# Fitting an antibody to a charged patch on CutA

How do you grip a surface that mixes positive and negative charges? On the bacterial divalent-cation tolerance protein CutA, this site sets lysine and arginine among glutamates, across helices and loops. A side chain that attracts one neighbor may repel the next.

Target: MSEEKPEKATIIVVCCTCPQEKAAELARFVIESQLAACVNILPEVRSIYRWNDKICDETESLLLIKTGQANYAELERSLRERHPYEVPEIVAIPIERGLPDYLQWVASCIGTDACAG

Starting antibody Fv: VH: DVQLQESGPSLVKPSQTLSLTCSVTGDSVSGLNWSWIRKFPGNRLEYMGYVDSSGTITYNPSLKSRISITRDTSKNQYYLDLNSVTTEDTATYYCANKGGTYWGQGTLVTVSA VL: DIVLTQSPATLSVTPGNSVSLSCRASQSVSFLLHWYQQKSHESPRLLIKYANQLESGIPSRFSGSGSGTDFTLSINSVETEDFGMYFCQQSNNDPRTFGGGTKLEIK

Folding the sequences together gives this model.
């Protein structure tokens, strides 16, 4: 694949932080809803940030969600709706290169019943 | 699609507890963030409180000693209890998700002797 | 509690004209300001979230702007279905609070 371009079947990693006790529930939800093919849960990350002019230092979980760019808007909306935070971290990172078989598998799992059976 | 429906009494006597139920269809009550909001005569809205999907509850401090919000996953419902009501609690009560994208139709509760 | 002051209290407009509704917060609410419409005998409807994000299904004639303490809801080419109450609501601080509302009515 050449240098750049958004392919129509472009695969992305969506990063989402959440309370540790919510990680499995959110991950399972996005898989069961076919909004993503795979979610890695990093069970403990330390988040340092500013909120209302205070420095916060929290232990959270990080979700790495593999999905297609076409699913991002619905994934974001669904995560936001279910997330306990007022302004949750939900960001997408394009995959520059990946194993073609893996990327094809991810694409087959989202937006249709291709992965269901 | 998510739908919300309030139910409960339309008339409550002063000093009693006002108890309302919000029935949720289209999603699990335990997976989303839920709120109670009321509208007084004169078009004033008050955010009464909410429960987030982690189960953490935040109440409006003006109501904190009188309000309780609970959930029942098996019935897919969440509840409002407001103790020791007065005529000043007469309002239309709404259940809604915290983000305000889903609302019940509202139920008028009159507090009167 | 953060007080949200909406102005004007009532705004009369001829359909087809454009209007702007103001919401001012007693202290900064950053971008965490939302707009609702409520017509007679209906529940509130979310129009704009996070100052300027149009909610899915809301006509593009609605738009929001502002940050901090001063926010505006704009309606381009008002339609007859737009008449009713408009409320701003902040979610930056607990308790979440609503403004007093602006009534949009036919001129």
């Amino acid at each position: 694949m050449s240098e750049e371009k958004p392919e129509k079947a472009t695969i992305i990693v969506v990063c989402c932080t959440c309370p540790q006790e919510k990680a499995a529930e959110l991950a399972r939800f996005v898989i069961e809803s076919q909004l993503a093919a795979c979610v890695n849960i990093l069970p403990e990350v330390r988040s340092i940030y500013r909120w209302n002019d205070k420095i916060c230092d929290e232990t959270e979980s990080l979700l790495l969600i593999k999905t297609g760019q076409a699913n991002y808007a619905e994934l974001e909306r669904s995560l936001r709706e279910r997330h306990p935070y007022e302004v949750p971290e939900i960001v997408a990172i394009p995959i520059e290169r990946g194993l073609p078989d893996y990327l094809q598998w991810v694409a087959s799992c989202i937006g249709t019943d291709a992965c269901a059976g | 699609d998510v739908q919300l429906q309030e139910s409960g009494p339309s008339l409550v006597k002063p000093s009693q507890t006002l108890s309302l139920t919000c029935s949720v269809t289209g999603d699990s009550v335990s997976g989303l963030n839920w709120s109670w909001i009321r509208k007084f005569p004169g078009n004033r809205l008050e955010y009464m409180g909410y429960v987030d999907s982690s189960g953490t509850i935040t109440y409006n401090p003006s109501l904190k000693s009188r309000i309780s919000i609970t959930r029942d996953t098996s019935k897919n419902q969440y509840y409002l209890d407001l103790n020791s009501v007065t005529t000043e609690d007469t309002a239309t009560y709404y259940c809604a998700n915290k983000g305000g994208t889903y609302w019940g139709q509202g139920t008028l509760v009159t507090v009167s002797a | 509690d953060i007080v949200l002051t909406q102005s004007p209290a009532t705004l009369s407009v001829t359909p087809g004209n454009s209007v702007s509704l103001s919401c001012r917060a007693s202290q900064s609410v950053s971008f965490l300001l939302h707009w609702y419409q409520q017509k007679s005998h209906e529940s509130p409807r979310l129009l704009i979230k996070y100052a300027n994000q149009l909610e899915s299904g809301i006509p593009s004639r609605f738009s929001g702007s502002g940050s901090g303490t001063d926010f505006t809801l704009s309606i381009n080419s008002v339609e007859t279905e737009d008449f009713g109450m408009y409320f701003c609501q902040q979610s930056n601080n607990d308790p979440r609070t609503f403004g007093g509302g602006t009534k949009l009515e036919i001129k």

H: and L: mark the antibody's heavy and light chains, numbered sequentially along each, and unprefixed residues belong to CutA. Each trial is compared with the parent sequence, the best design so far. All structures and binding outcomes here are computed, and none has been measured.

## Trial 1

Problem: What does L:Y50R do in CDR-L2?

Solution: It is predicted to weaken binding. L:Tyr50 rests against Arg80 and hydrogen-bonds to the Glu86 backbone, while the variant cannot be placed reliably. Adding positive charge beside both L:Lys49 and Arg80 may be the trouble.

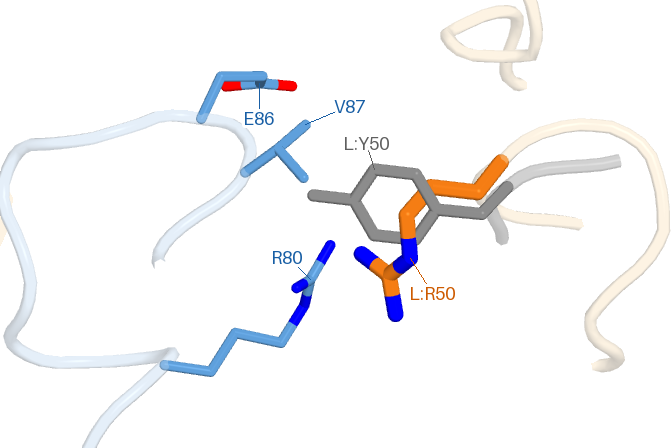
L:Y50R near Arg80, Glu86 and Val87, with the old side chain gray, the new one orange and target residues blue. These views use one predicted model apiece and draw its polar contacts as dashes; only those that persist from model to model count as bonds in the text.

## Trial 2

Problem: Does L:N92S matter in CDR-L3?

Solution: Predicted binding is about the same. L:Asn92 hydrogen-bonds to Asn52, which the shorter serine only grazes, so that bond seems dispensable. The parent sequence stays.

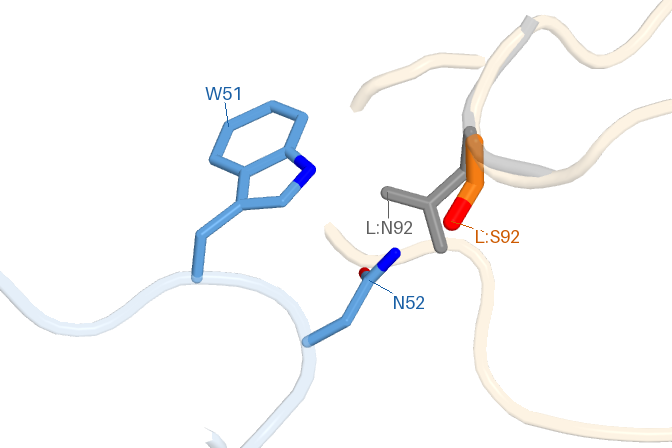
L:N92S beside Trp51 and Asn52.

## Trial 3

Problem: How does H:D52T fare in CDR-H2?

Solution: The predicted effect is neutral. Threonine sits against Pro84 as aspartate does, and H:Ser54 joins that contact. A negative charge appears optional here, but the swap is not kept.

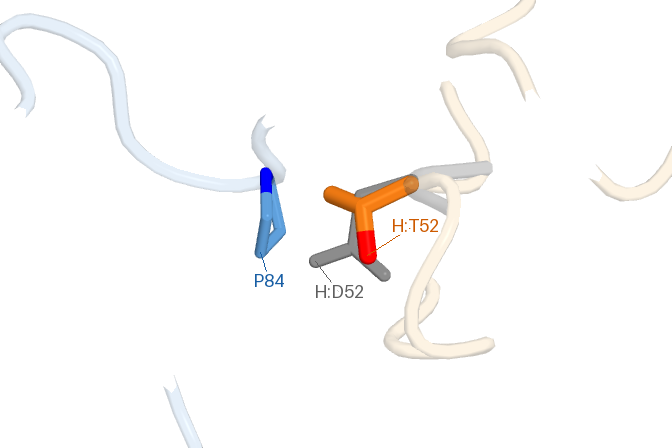
H:D52T beside Pro84.

## Trial 4

Problem: What happens with H:D27F and H:L32Y in CDR-H1, plus H:Y102R in CDR-H3?

Solution: The modelled interaction hardly changes. Position 27 trades its Arg82 salt bridge for contact with Glu81. H:Tyr32 keeps leucine's contacts with Glu81 and Arg82 and adds a hydrogen bond to the latter. H:Arg102 finds no lasting partner, whereas tyrosine leans on Glu81 and hydrogen-bonds to it. Gains and losses may cancel, and none of the swaps is kept.

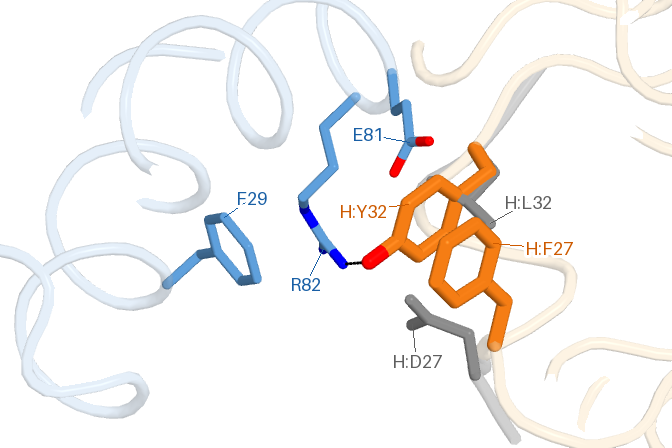
H:L32Y and H:D27F near Phe29, Glu81 and Arg82.

## Trial 5

Problem: What follows from L:L32T in CDR-L1?

Solution: The result is a predicted loss. Leucine nestles against Trp51 and Glu86, and threonine leaves the binding pose uncertain. The smaller, more polar side chain probably covers this surface less well.

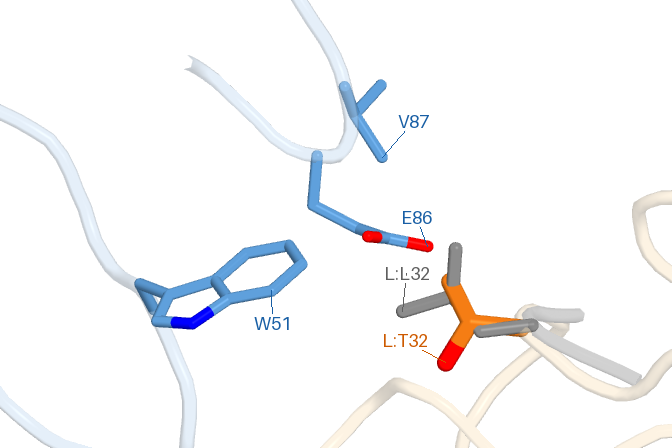
L:L32T near Trp51, Glu86 and Val87.

## Trial 6

Problem: How do H:D27M, H:S54A in CDR-H2, and L:Y50H work together?

Solution: They are computed to be strongly unfavorable, and no dependable pose emerges. Methionine cannot form the Arg82 salt bridge, and histidine may not reproduce tyrosine's hold on Arg80 and the Glu86 backbone. H:Ser54 only brushes Pro19, Glu21, Lys22 and Pro84 beforehand. The blame cannot be assigned to one swap.

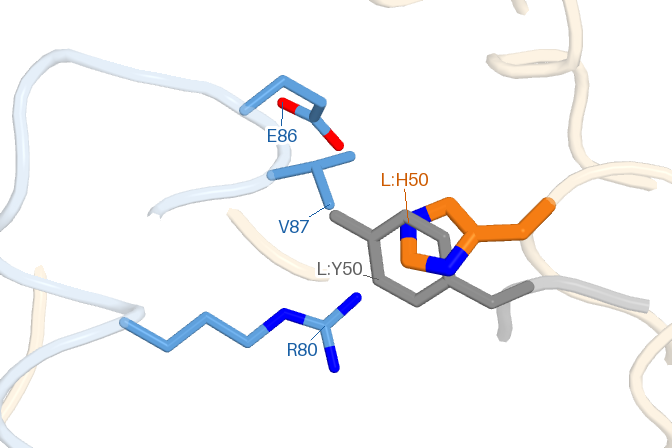
L:Y50H near Arg80, Glu86 and Val87.

## Trial 7

Problem: What does H:G31A change in CDR-H1?

Solution: It is predicted to strengthen binding and enters the parent sequence. Both residues just skim Lys22, Glu25 and Arg82, so the contacts do not explain the gain. Alanine may steady the loop by restricting its backbone.

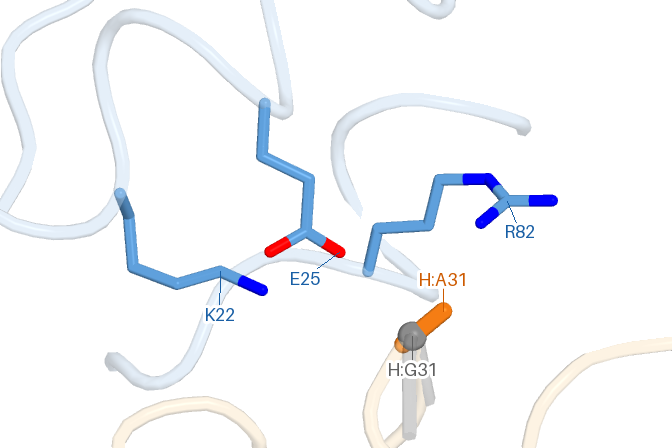
H:G31A near Lys22, Glu25 and Arg82.

## Trial 8

Problem: What is the effect of H:D52S?

Solution: The predicted effect is negative. Serine retains the Pro84 contact and H:Ser54 gains one, just as with threonine. The contacts leave the different outcomes unexplained, though serine may be too small.

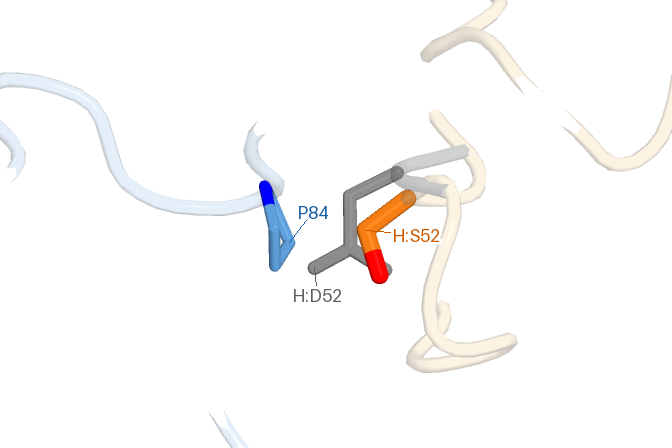
H:D52S beside Pro84.

## Trial 9

Problem: How does L:Y50I compare with the parent sequence?

Solution: The modelled interaction gets weaker. Here tyrosine lies along Arg80 and hydrogen-bonds to it and the Glu86 backbone. Isoleucine, with no polar group, hardly reaches Arg80, which probably contributes to the loss. L:Ser91 gains contact with Glu86, but L:Phe31 loses Val87.

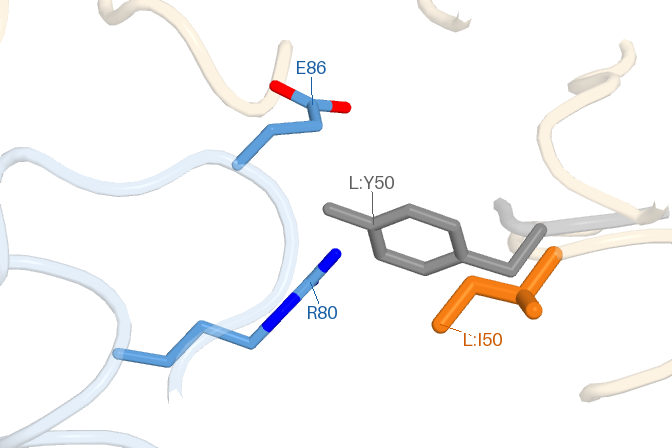
L:Y50I near Arg80 and Glu86.

## Trial 10

Problem: What comes of H:A31K?

Solution: A large loss is predicted. Like alanine, lysine makes only glancing contact with Lys22, Glu25 and Arg82. Its bulk, or its charge near the two basic residues, may be costly, although the contacts do not show why.

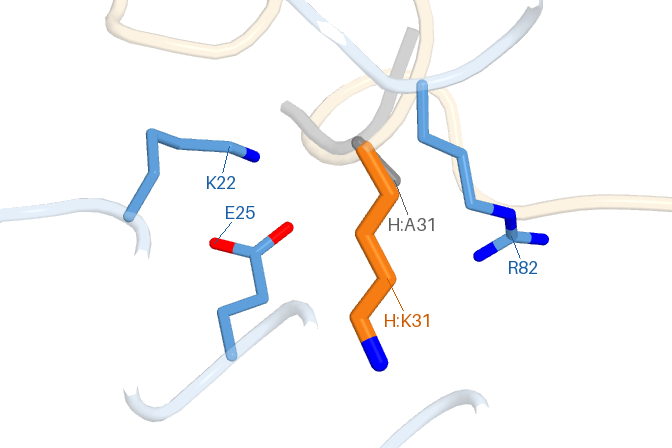
H:A31K near Lys22, Glu25 and Arg82.

## Trial 11

Problem: Does H:K98R make a difference in CDR-H3?

Solution: It brings a predicted gain and is carried forward. Lysine hydrogen-bonds to the Pro84 backbone. Arginine's broad guanidinium group bonds to the backbone of His83, Pro84 and Tyr85 and forms a salt bridge with Glu86. This network apparently outweighs the like charge of nearby Arg80 and the loss of H:Tyr102's packing against Glu81.

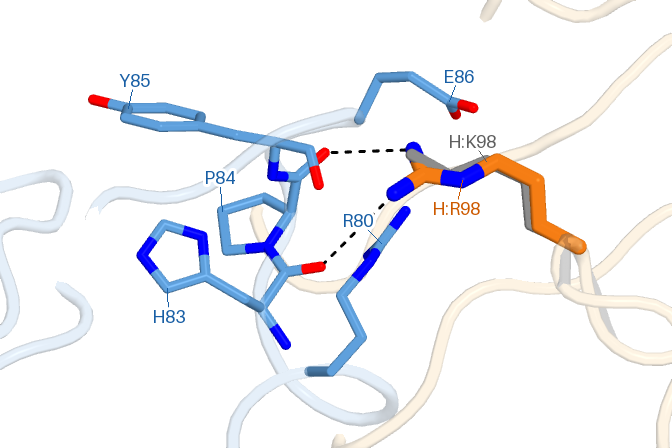
H:K98R with Arg80, His83, Pro84, Tyr85 and Glu86.

## Trial 12

Problem: What results from combining H:D27E, the framework swap L:K49D, and L:Y50R?

Solution: The set is computed to be favorable, and all three swaps join the parent sequence. H:Glu27 keeps the Arg82 salt bridge without aspartate's close approach to negatively charged Glu81. L:Asp49 forms a salt bridge with Arg80, where lysine has no stable contact. L:Arg50 lies against Arg80 despite their like charges, giving up tyrosine's hydrogen bonds, and L:Asn92 loses its bonds to Asn52.

L:Y50R alone is a predicted loss in trial 1, so the neighboring aspartate may offset its charge. No single swap can be credited with the gain.

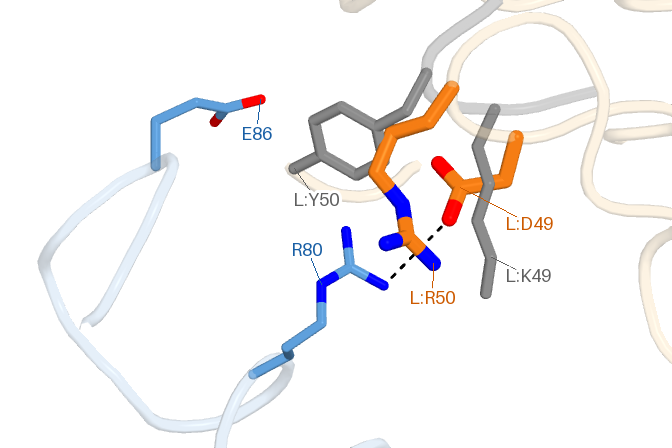
L:Y50R and L:K49D near Arg80 and Glu86.

## Trial 13

Problem: Where does H:D52I lead?

Solution: It is predicted to weaken binding sharply. Isoleucine still meets Pro84, and H:Ser53 gains a hydrogen bond to Lys22. However, H:Asn33 loses its bond to the Glu81 backbone and H:Ser54 comes away from Pro84. The bulkier, nonpolar side chain may displace its neighbors.

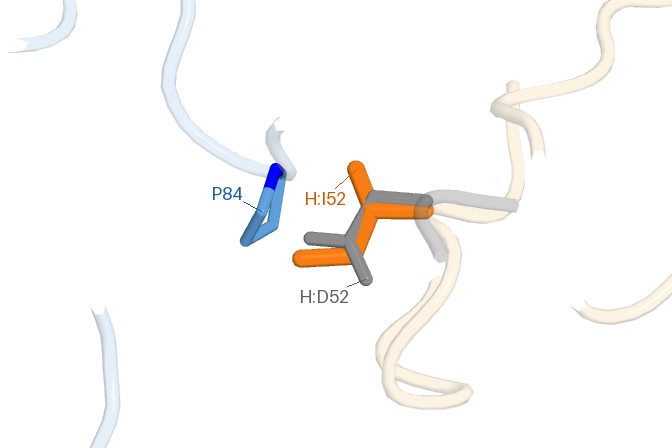
H:D52I beside Pro84.

## Trial 14

Problem: What does H:S53N do in CDR-H2?

Solution: The predicted effect is strongly negative. Asparagine keeps serine's hydrogen bond to the Arg82 backbone, presses against Lys22 and Pro84, and bonds to Lys22 through its own backbone. Yet the H:Asn33 bond to Glu81 and the H:Ser54 contact with Pro84 vanish, as in trial 13. The local additions seem to cost the wider fit.

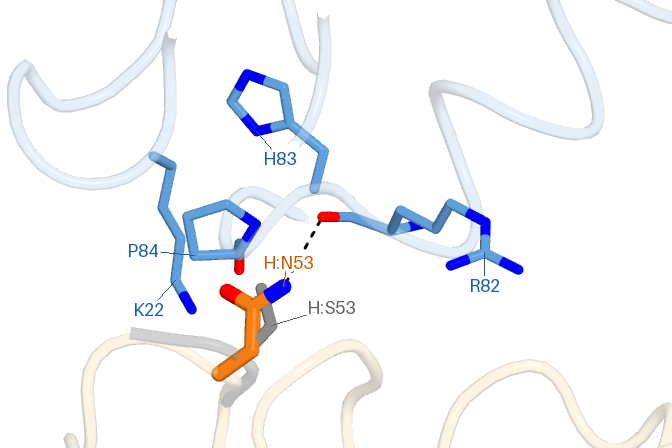
H:S53N among Lys22, Arg82, His83 and Pro84.

## Trial 15

Problem: How does H:A31S fare?

Solution: Predicted binding is essentially unchanged, so alanine stays. Serine replaces alanine's faint contacts with a hydrogen bond to Glu25. That bond may only repay the cost of shedding water.

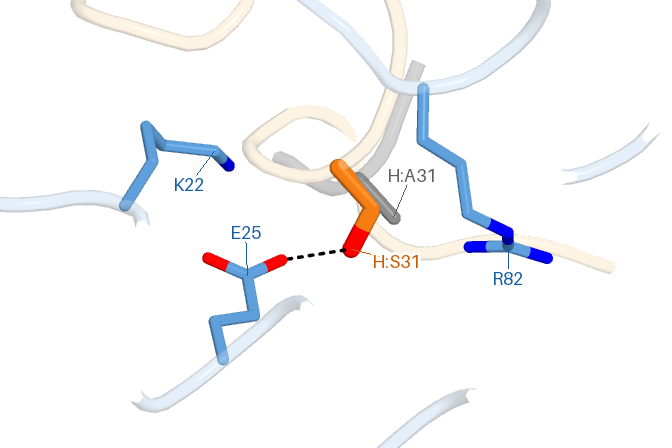
H:A31S near Lys22, Glu25 and Arg82.

## Trial 16

Problem: And what about H:A31Y?

Solution: The modelled interaction gets much weaker. Tyrosine settles against Glu25, which alanine only skims, but H:Ser54 loses Pro84. Together with the lysine result, this suggests that the position tolerates little bulk.

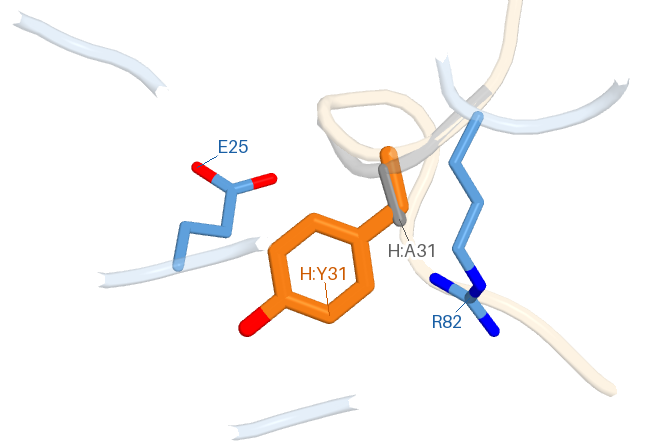
H:A31Y near Glu25 and Arg82.

## Trial 17

Problem: What happens with H:R98D?

Solution: This is a large predicted loss, with no trustworthy pose. Aspartate cannot donate arginine's hydrogen bonds to the backbone of His83, Pro84 and Tyr85, and it would likely repel Glu86, arginine's salt-bridge partner.

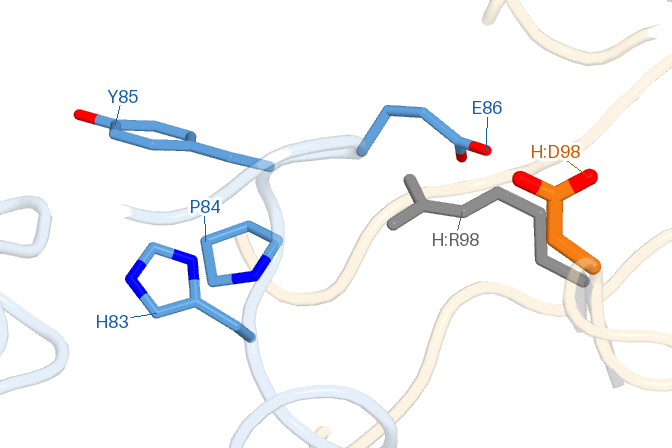
H:R98D laid onto the parent sequence's pose, with His83, Pro84, Tyr85 and Glu86.

## What CutA wants from a binder

The best design comes from trial 12 and carries H:D27E, H:G31A, H:K98R, L:K49D and L:Y50R. It is predicted to bind far more strongly than the starting antibody, and its modelled interface is confident.

Final design: VH: DVQLQESGPSLVKPSQTLSLTCSVTGESVSALNWSWIRKFPGNRLEYMGYVDSSGTITYNPSLKSRISITRDTSKNQYYLDLNSVTTEDTATYYCANRGGTYWGQGTLVTVSA VL: DIVLTQSPATLSVTPGNSVSLSCRASQSVSFLLHWYQQKSHESPRLLIDRANQLESGIPSRFSGSGSGTDFTLSINSVETEDFGMYFCQQSNNDPRTFGGGTKLEIK

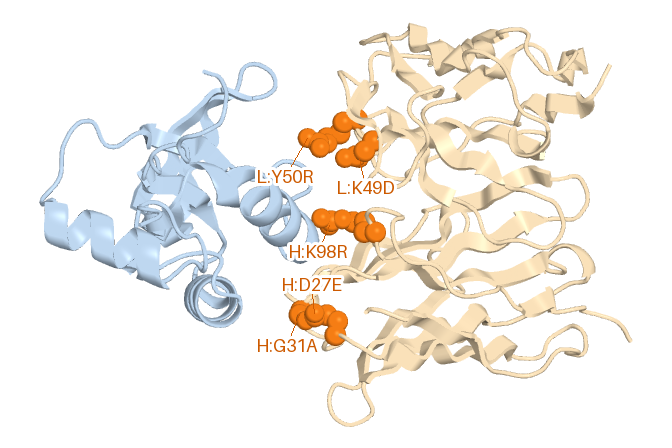
The whole final complex, with CutA pale blue, the antibody pale orange and side chains that differ from the start as orange spheres.

The predictions favor a binder built around the stretch from Arg80 to Val87. Arginine suits H:98, where it engages the loop backbone and Glu86, a residue also held by L:Ser91 and L:Arg96. Acidic side chains at H:27 and L:49 pair with Arg82 and Arg80, though that arrangement is supported only as a set with L:Arg50. Beside L:Lys49, tyrosine is preferred at L:50 over arginine or isoleucine.

Around this core, the models favor modest side chains: alanine or serine at H:31, aspartate or threonine at H:52, serine at H:53 and leucine at L:32. H:Asn33 bonds to the Glu81 and His83 backbone, while H:Leu32 and H:Tyr102 cover Glu81.

The predictions argue against negative charge at H:98, bulk at H:31, serine or isoleucine at H:52, asparagine at H:53 and threonine at L:32. They give little reward for an extra contact that disturbs the ones around it.